The target was cysteine proteinase inhibitor 5-like from Cucurbita: MKSYSTSLFLVLLLPILAIAQNENQVGSWKPIANVNDPQIQEIGKFAVKENNLESKNSLVYKRVVSGESQVVSGINYRLVIEVKDGSSDAQYQAVVLEKKWEHSKQLVSFTRLT

The starting antibody Fv, numbered sequentially along each chain, was: VH: QVQLVQSGAEVKKPGASVKVSCKASGYTFTDYVMHWVRQAPGQGLEWMGFIYPPFDVTKYHQNFKDRVTMTRDTSISTAYMELSRLRSDDTAVYYCARRRIKPTGTGGLDYWGQGTTVTVSS VL: DIVMSQSPSSLSASVGDRVTITCKSSQSLYDSRNKKNLLAWYQQKPGKSPKLLIYWADKLESGVPDRFSGSGSGTDFTLTISSLQPEDFATYYCQQYYYDLTFGQGTKLEIK

Here is the predicted structure of the unmutated complex.
């Protein structure tokens, strides 16, 4: 999903505060056409791994169910992830910020849907 | 002001299907998970499942997964629950109820629809 | 499913009484990420939809009278009404939302 939306052809959105004068924000959320893309799967796995470390949990990644991406300084991914929690399946919404030029990912949030 | 307005009462025969609607107003539909809960006469509350409208993600309780379908139409802020192959013990009041999803924590079901009575009789 | 066991199934009490209803879950409801117990209490009057009273086991929902309080953690939870009022005649349900929501069987409170 690195195809640009029509409004996000610019290289950087860092001067948005100086350029964007109204409520128009850094890029809109765009659906991820193929959540089975290996890159999207890796982001989902990262989110579960980081949550397990932060929360001392033992969730088991199963799949990305759906998601959206948003161009910021980097890319925000908002994914619905299915996991195994003991004997039960559970769904979480995760937000991950990826900055490819830094080879970095950050788990921004990880929230139960129930 | 938040409202969840459900469709009217239904009388059905065994083997039929019913589709209950739940129209939301007064809040951002995509910030909440919509749950469906039923209550048979004189009985307690039974959770059926949820739909998360922004991604059309559903989860159904095992007891209903083969007979229930939950959908939504975000353009009119409406959730739907369809239950098929009805039987007499599906006679109940069916409720929609919302839950806020936020990273800082999730509250309870803070607003409920008025309920839809479904009667299944031969 | 996480089984929720509520006690008592019914009780009668007088206006002004302190009332306690208990709820036990078959497993811990503690969410370590948010440091909260994922337990709610609801009040339901005949012919009406349930009304949320308490979430996170001990947090009072906005607009609910402060005579209602919740306590407990892990698997053992309590709803307390400190001074029963005539409008508190209802059925009360506990409910876990850790995963796959389940409700207690209810406690019918009758005012004598």
């Amino acid at each position: 999903m690195k195809s640009y939306s029509t409004s996000l052809f610019l290289v950087l959105l860092l001067p948005i505060l100086a350029i964007a004068q109204n409520e128009n924000q850094v890029g809109s959320w765009k659906p991820i056409a193929n959540v089975n893309d290996p890159q999207i799967q890796e982001i989902g796995k990262f989110a579960v791994k980081e949550n397990n470390l932060e929360s001392k949990n033992s969730l088991v990644y199963k799949r990305v169910v759906s998601g959206e991406s948003q161009v910021v300084s980097g890319i925000n991914y908002r994914l619905v992830i299915e996991v195994k929690d003991g004997s039960s399946d559970a769904q979480y919404q995760a937000v991950v910020l990826e900055k490819k030029w830094e080879h970095s990912k950050q788990l921004v949030s990880f929230t139960r849907l129930t | 002001q938040v409202q969840l307005v459900q469709s009217g009462a239904e009388v059905k025969k065994p083997g039929a299907s019913v589709k209950v609607s739940c129209k939301a107003s007064g809040y951002t539909f995509t910030d909440y998970v919509m749950h469906w809960v039923r209550q048979a006469p004189g009985q307690g509350l039974e959770w059926m499942g949820f739909i998360y409208p922004p991604f059309d993600v559903t989860k159904y309780h095992q007891n209903f997964k083969d007979r229930v379908t939950m959908t939504r139409d975000t353009s009119i802020s409406t959730a739907y629950m369809e239950l098929s192959r009805l039987r007499s013990d599906d006679t109940a009041v069916y409720y929609c109820a919302r839950r806020r999803i936020k990273p800082t924590g999730t509250g309870g079901l803070d607003y409920w629809g008025q309920g839809t009575t479904v009667t299944v009789s031969s | 499913d996480i089984v929720m066991s509520q006690s008592p199934s019914s009780l009668s009490a007088s206006v002004g009484d302190r009332v306690t209803i208990t709820c036990k879950s078959s497993q811990s409801l503690y969410d370590s990420r948010n440091k909260k117990n994922l337990l709610a209490w609801y009040q339901q009057k005949p012919g009406k939809s349930p009304k949320l009273l308490i979430y996170w086991a001990d947090k009072l929902e906005s607009g609910v009278p402060d005579r209602f309080s919740g306590s407990g953690s892990g698997t053992d939870f309590t709803l307390t009404i400190s001074s029963l009022q005539p409008e508190d005649f209802a059925t009360y349900y506990c409910q876990q939302y850790y995963y796959d929501l389940t409700f207690g069987q209810g406690t019918k409170l009758e005012i004598k």

All structures and binding effects here were predicted by a model, and none is an experimental finding.

The first variant combined heavy-chain R to T at position 99 with light-chain D to F at position 31: predicted binding was sharply down against the starting design, which remained the incumbent. In CDR-H3, R99 had rested against the target's last residue, T114, and hydrogen-bonded to its backbone. In CDR-L1, D31 had formed a salt bridge with target R112. Threonine lacks arginine's reach and phenylalanine cannot pair with a charge, so either could have been responsible. The model could not place the variant reliably.

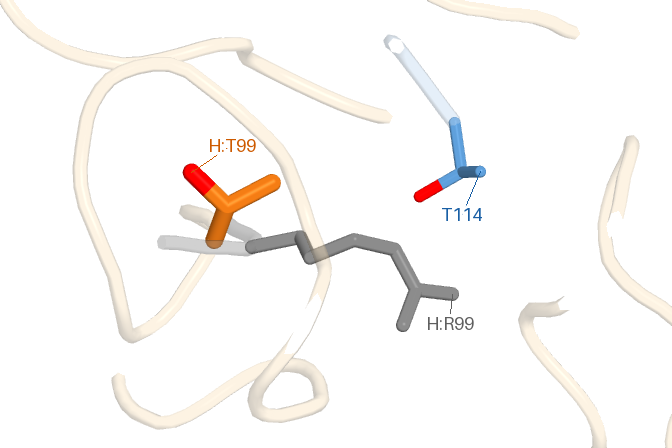
Heavy-chain R to T at position 99 beside target T114, with the old side chain gray, the new one orange and the target blue. Dashes in these pictures mark polar contacts in a single prediction; the discussion ignores those that don't recur across predictions.

The computed binding call for light-chain R to S at position 33 was a large loss. This CDR-L1 arginine had made a salt bridge with E54 on the target's helix and lain against target F110 on a strand. No dependable binding geometry emerged with the short, neutral serine, suggesting that the starting design relied on those contacts.

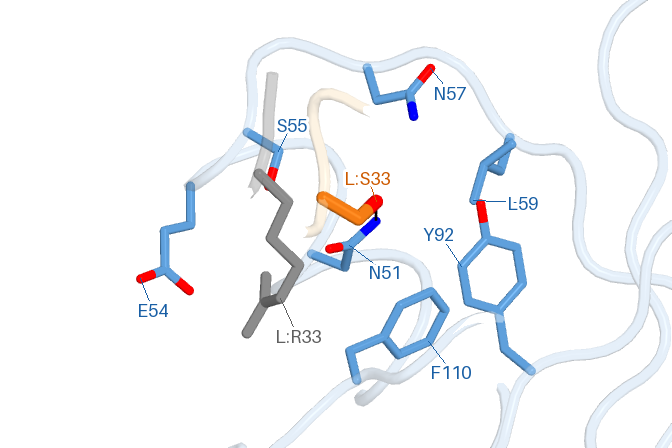
Light-chain R to S at position 33, with target N51, E54, S55 and F110.

Light-chain Y to S at position 99 was expected to leave affinity about intact. The CDR-L3 tyrosine had leaned on target S88, whereas serine only grazed target T114. The ring's contact apparently contributed little, and the incumbent was kept.

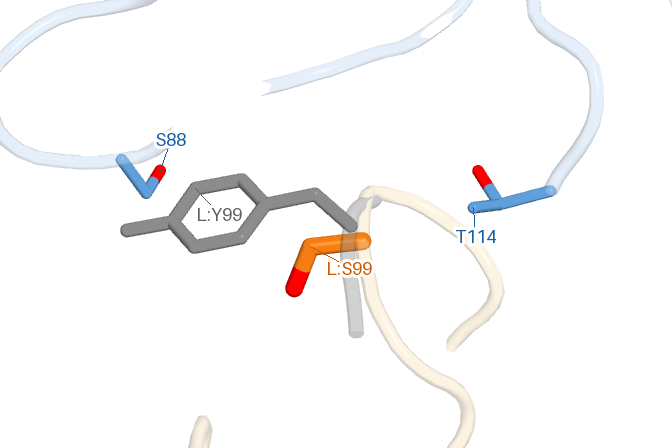
Light-chain Y to S at position 99, with target S88 and T114.

With heavy-chain K to F at position 59 and light-chain L to D at position 101, modelled binding fell far below the incumbent's. K59 in CDR-H2 had donated a hydrogen bond to the backbone of target D89, and L101 in CDR-L3 had packed against target T114. Phenylalanine removed the donor, while aspartate put a charge in place of a nonpolar contact. The resulting complex was too uncertain to show which mattered more.

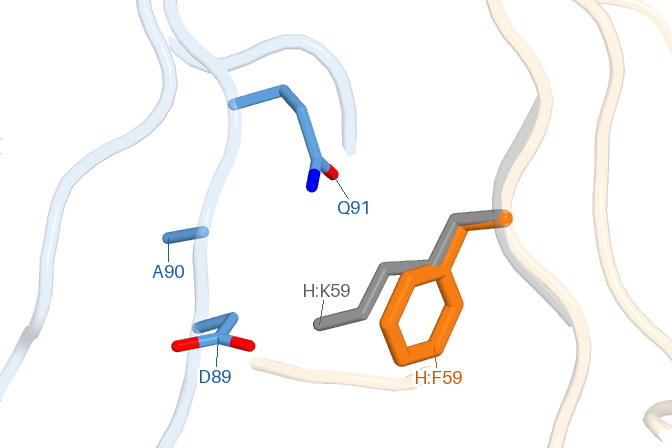
Heavy-chain K to F at position 59, overlaid on the incumbent's pose near target D89, A90 and Q91.

For light-chain R to Y at position 33, the prediction was a large loss of binding. Tyrosine could in principle have packed against target F110 as arginine did, but it could not keep the salt bridge to target E54, and no convincing pose was found. In this background, a ring seemed insufficient to replace the charged side chain.

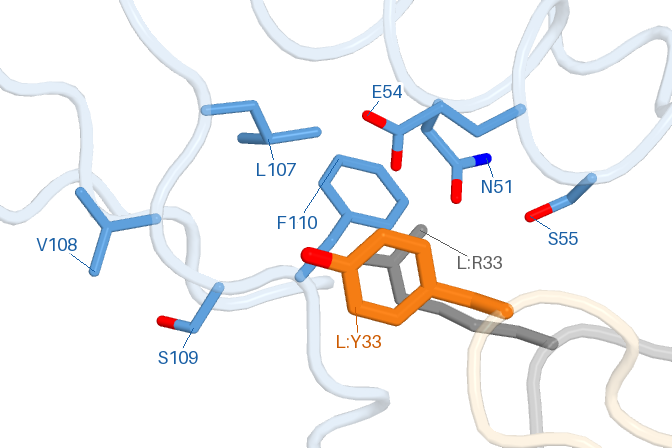
Light-chain R to Y at position 33, with target N51, E54, L107 and F110.

Heavy-chain V to L at position 33, together with light-chain Y to S at position 99, was expected to raise affinity, and this variant became the incumbent. In CDR-H1, valine had touched only target L113, while the longer leucine reached T114 as well. The serine gave up tyrosine's contact with target S88 and merely brushed R112 and T114. Elsewhere, heavy-chain H35 gained a hydrogen bond to the backbone of target T114, and the backbone of heavy-chain K102 gained one to target T111, while light-chain L38 lost contact with target R112. Since the serine alone had been neutral, the gain probably came from leucine fitting the target's tail more closely.

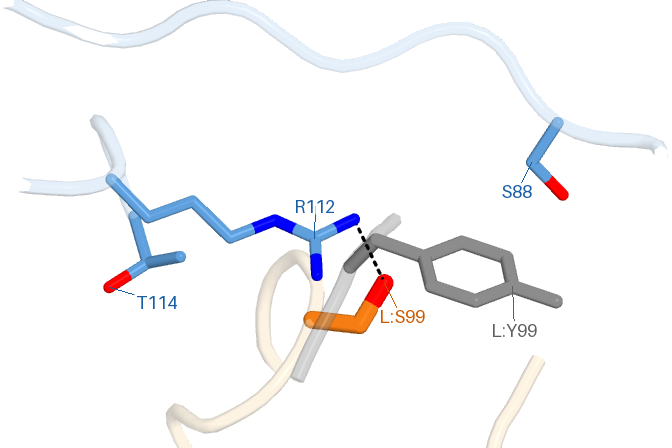
Light-chain Y to S at position 99, with target S88, R112 and T114.

Heavy-chain V to D at position 57 sent predicted binding steeply down from the incumbent. The CDR-H2 valine had made a hydrophobic contact with V80 on a target strand. The aspartate variant could not be positioned with confidence, plausibly because burying a carboxylate against valine strips away its water and offers no polar partner in return.

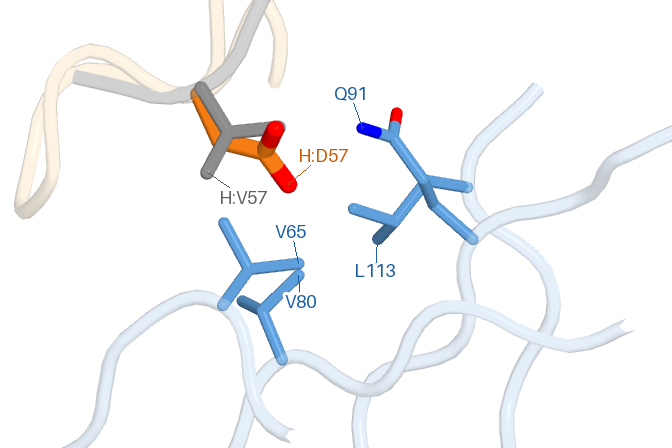
Heavy-chain V to D at position 57, overlaid on the incumbent's pose near target V65, V80, Q91 and L113.

The modelled call for heavy-chain L to F at position 33 plus light-chain S to T at position 32 was a large loss. L33 had fitted against target L113 and T114, whereas S32 in CDR-L1 had only skimmed target S55. A rigid ring may have overfilled the space that suited leucine, but there was no reliable structure to confirm this, and an effect of the threonine could not be excluded.

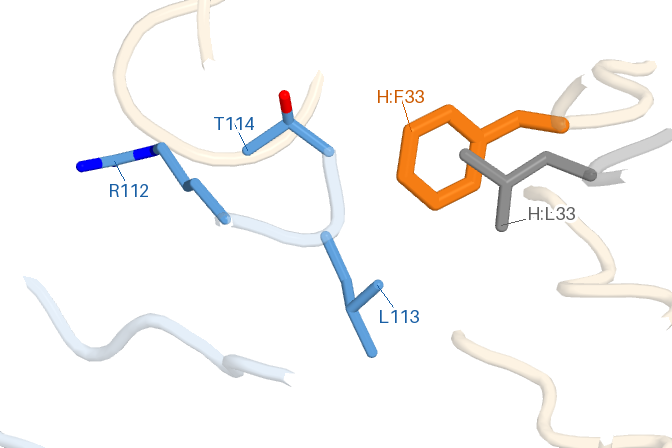
Heavy-chain L to F at position 33, with target R112, L113 and T114.

Heavy-chain H to T at position 35 and light-chain L to T at position 101 were together expected to lower affinity greatly. Both original residues had held target T114, H35 from CDR-H1 by a hydrogen bond to its backbone and L101 by packing. The model settled on no clear pose. The shorter threonines may have fallen short of the target's tail, though their effects were not separated.

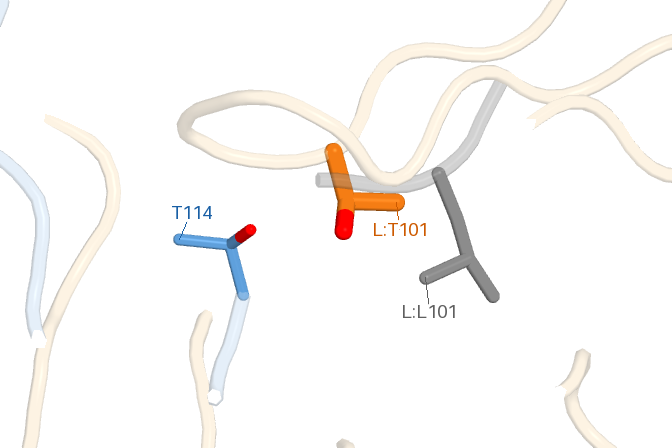
Light-chain L to T at position 101, beside target T114.

With heavy-chain P to K at position 54, computed binding went up, and the replacement was carried into the incumbent. The CDR-H2 proline had scarcely reached E68 on a target strand; lysine packed against it, though close to the like charge of target R78. New hydrogen bonds joined the backbone of heavy-chain T58 to target Q91, and heavy-chain R99 to target T114. Meanwhile, heavy-chain F55 lost contact with target R78, and light-chain R33 lost hydrogen bonds to target N51 and the F110 backbone. A long, positive side chain beside acidic E68 may have helped, as may freeing the loop from proline's constraint.

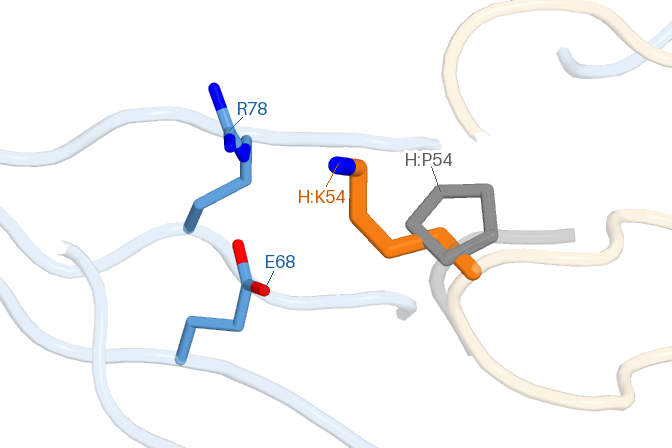
Heavy-chain P to K at position 54, with target E68 and R78.

The predicted call for two light-chain replacements, R to S at position 33 and S to T at position 99, was essentially no change, and neither was kept. S33 traded arginine's contacts with target E54 and F110 for a hydrogen bond to target N51, and T99 turned a glancing contact with target R112 into a hydrogen bond. On the heavy chain, F50 gained packing against target T114, and T106 bonded to T114 and the backbone of target R112, while the recently gained bonds from T58 and R99 disappeared. The same serine had been very costly in the starting design, so the improved heavy chain, the threonine or both presumably compensated.

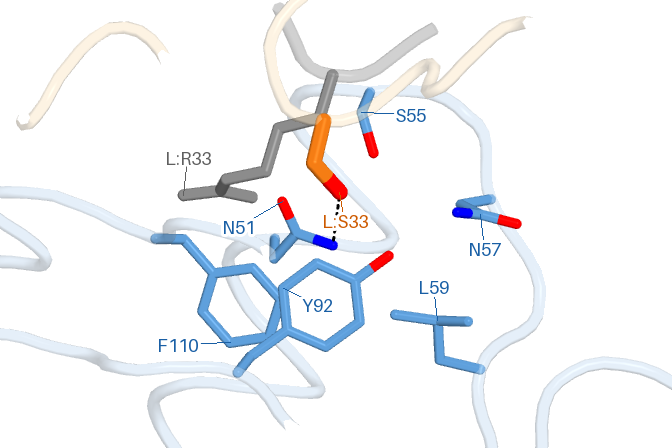
Light-chain R to S at position 33, with the incumbent overlaid on the variant's pose near target N51, S55 and F110.

Heavy-chain R to Q at position 99 was expected to cut affinity severely. Arginine had packed against target T114 and hydrogen-bonded to it, including its backbone, whereas glutamine yielded no trustworthy complex. Being shorter and neutral, it probably could not take over that hold on the target's chain end without help from elsewhere.

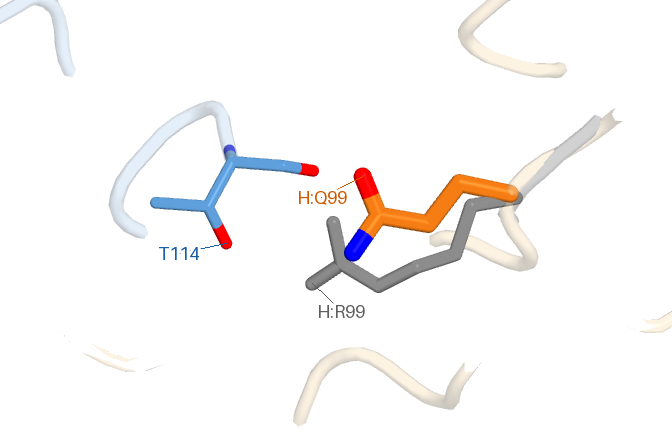
Heavy-chain R to Q at position 99, overlaid on the incumbent's pose beside target T114.

Heavy-chain R to A at position 99 with light-chain Y to R at position 98 left predicted binding roughly flat, and the incumbent stood. Alanine hardly reached target T114, and the new CDR-L3 arginine, like the tyrosine before it, only brushed target R112 and T114. However, heavy-chain H35 and T106 now packed against T114, with T106 also hydrogen-bonding to it, while heavy-chain T58 lost its bond to target Q91. Alanine may have left room for neighbours to fill in where glutamine had not, or the light-chain arginine may have restored useful positive charge nearby.

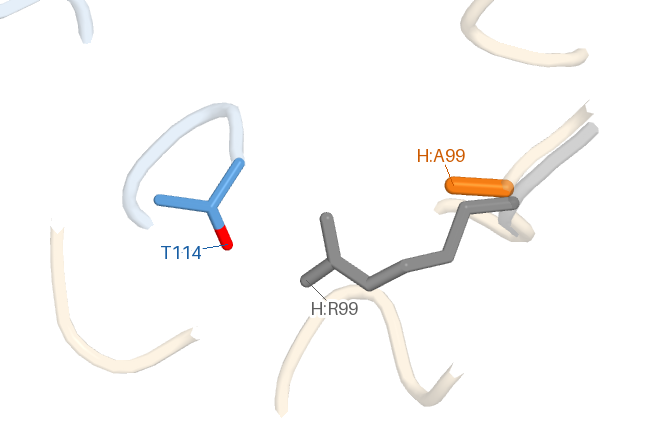
Heavy-chain R to A at position 99, beside target T114.

For heavy-chain F to L at position 55 with light-chain S to A at position 32, the computed call was a loss. The CDR-H2 ring had covered target S66, G67, E68 and V80. Leucine packed against only G67 and E68, although its backbone hydrogen-bonded to S66, and alanine lost serine's faint contact with target S55. Heavy-chain K54 gained contact with target R78, heavy-chain Y52 left target L113, and light-chain R33 exchanged packing against target F110 for a bond to its backbone. Reduced coverage of the target's strands seemed the likelier cause, though it was not isolated.

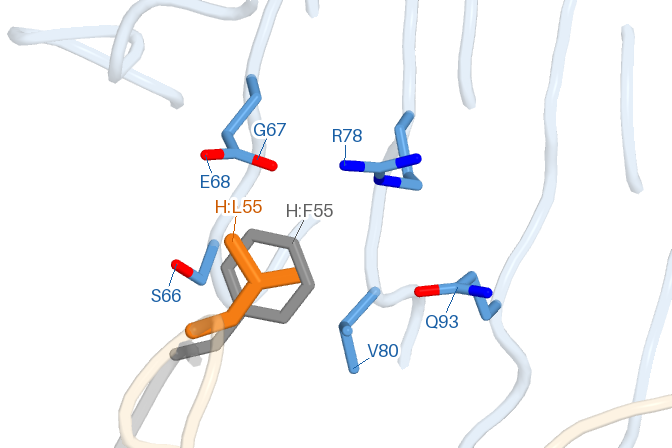
Heavy-chain F to L at position 55, with target S66, G67, E68 and V80.

Heavy-chain F to E at position 55 with light-chain S to N at position 32 was expected to weaken affinity drastically. No credible pose remained from which to read new contacts. Glutamate would have removed the ring lying over target G67 and V80 and brought a negative charge toward target E68. That seemed more damaging than altering serine's marginal contact with target S55, but asparagine could have contributed.

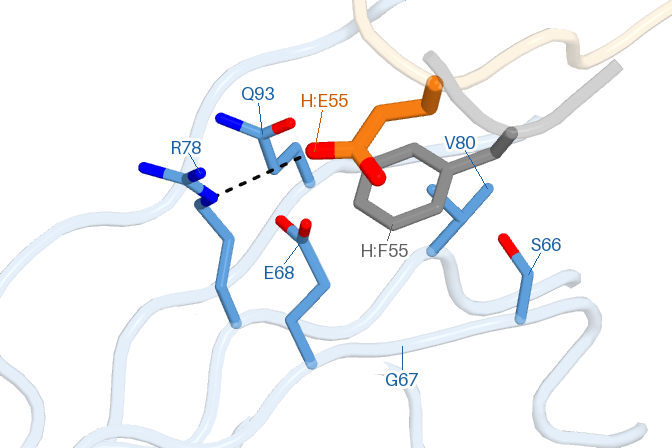
Heavy-chain F to E at position 55, with target G67, E68, R78 and V80.

With light-chain R to W at position 33, modelled binding was about level with the incumbent, which was retained. Tryptophan lost the salt bridge but spread across target N51, E54, L107 and F110, and its backbone hydrogen-bonded to target S55. Target R112 regained a salt bridge with light-chain D31 and a bond with the backbone of light-chain Y98. Light-chain N34 also bonded to the backbone of target F110, while heavy-chain R99 lost a bond to target T114. Broad packing apparently made up for the charge. Tyrosine had been tried only in the starting design, so the two rings could not be compared directly.

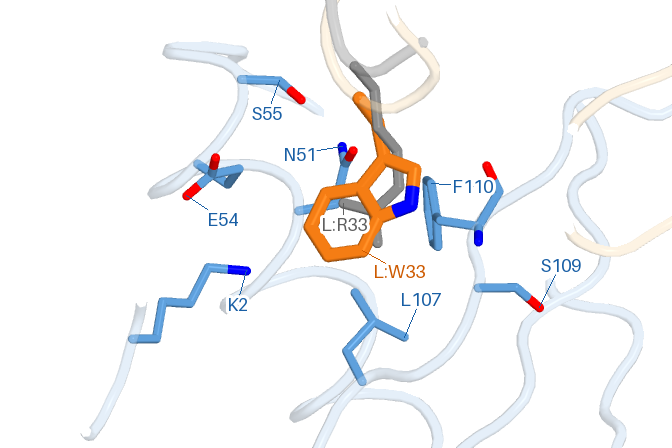
Light-chain R to W at position 33, with target N51, E54, S55, L107 and F110.

The predicted call for two heavy-chain replacements, F to L at position 55 and R to S at position 99, was a large loss. The pair removed both the ring over target S66, G67, E68 and V80 and the arginine holding target T114, and the binding mode became uncertain. Leucine had already featured in a weaker variant, while a small residue at position 99 had been tolerated alongside light-chain R98. Weakening both patches at once may have exceeded what neighbouring residues could absorb.

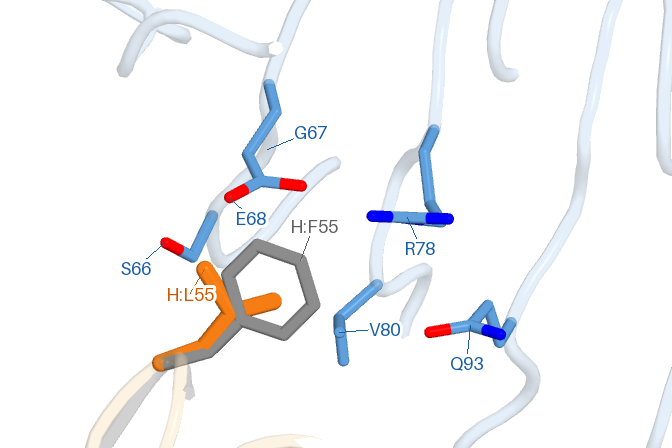
Heavy-chain F to L at position 55, overlaid on the incumbent's pose near target S66, G67, E68 and V80.

The best design overall carried heavy-chain V to L at position 33, heavy-chain P to K at position 54 and light-chain Y to S at position 99. It had a confidently modelled interface and was predicted to bind far better than the start.

Its sequence was: VH: QVQLVQSGAEVKKPGASVKVSCKASGYTFTDYLMHWVRQAPGQGLEWMGFIYPKFDVTKYHQNFKDRVTMTRDTSISTAYMELSRLRSDDTAVYYCARRRIKPTGTGGLDYWGQGTTVTVSS VL: DIVMSQSPSSLSASVGDRVTITCKSSQSLYDSRNKKNLLAWYQQKPGKSPKLLIYWADKLESGVPDRFSGSGSGTDFTLTISSLQPEDFATYYCQQYYSDLTFGQGTKLEIK

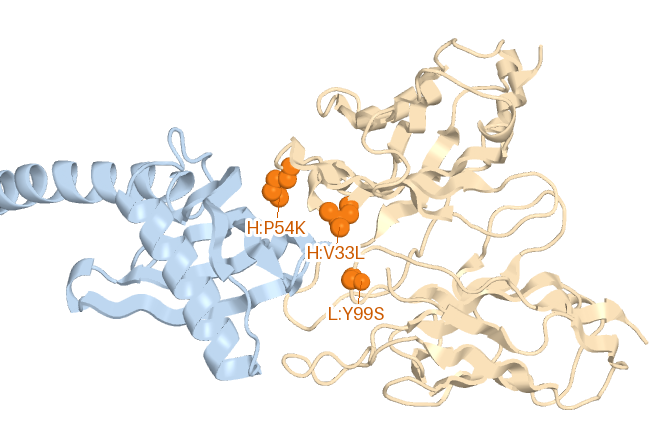
The whole final complex, with the target pale blue, the binder pale orange and the side chains that differ from the start as orange spheres.

The predictions favored a binder that enclosed the target's tail, L113 and T114. Heavy-chain position 33 did best with a medium aliphatic side chain, leucine, supported by packing from heavy-chain F50, Y52 and I101 and light-chain L101. Hydrogen bonds to the tail came from heavy-chain H35 and R99, and that arginine was dispensable only when alanine there was paired with light-chain R98. Over the target's strands, the preferred heavy-chain residues were a lysine at 54 beside target E68, an aromatic ring at 55, a nonpolar residue at 57 against target V80 and, less certainly, a hydrogen-bond donor at 59.

At the target's helix, the predictions favored arginine at light-chain position 33, although the improved design also accommodated tryptophan, or serine paired with light-chain T99. Light-chain position 99 needed no large side chain. They disfavored aspartate at heavy-chain 57 and glutamine at heavy-chain 99. On the evidence of paired replacements only, they also argued against acidic residues at heavy-chain 55 or light-chain 101, a bulky ring at heavy-chain 33, and shortening several of the main contact side chains at once.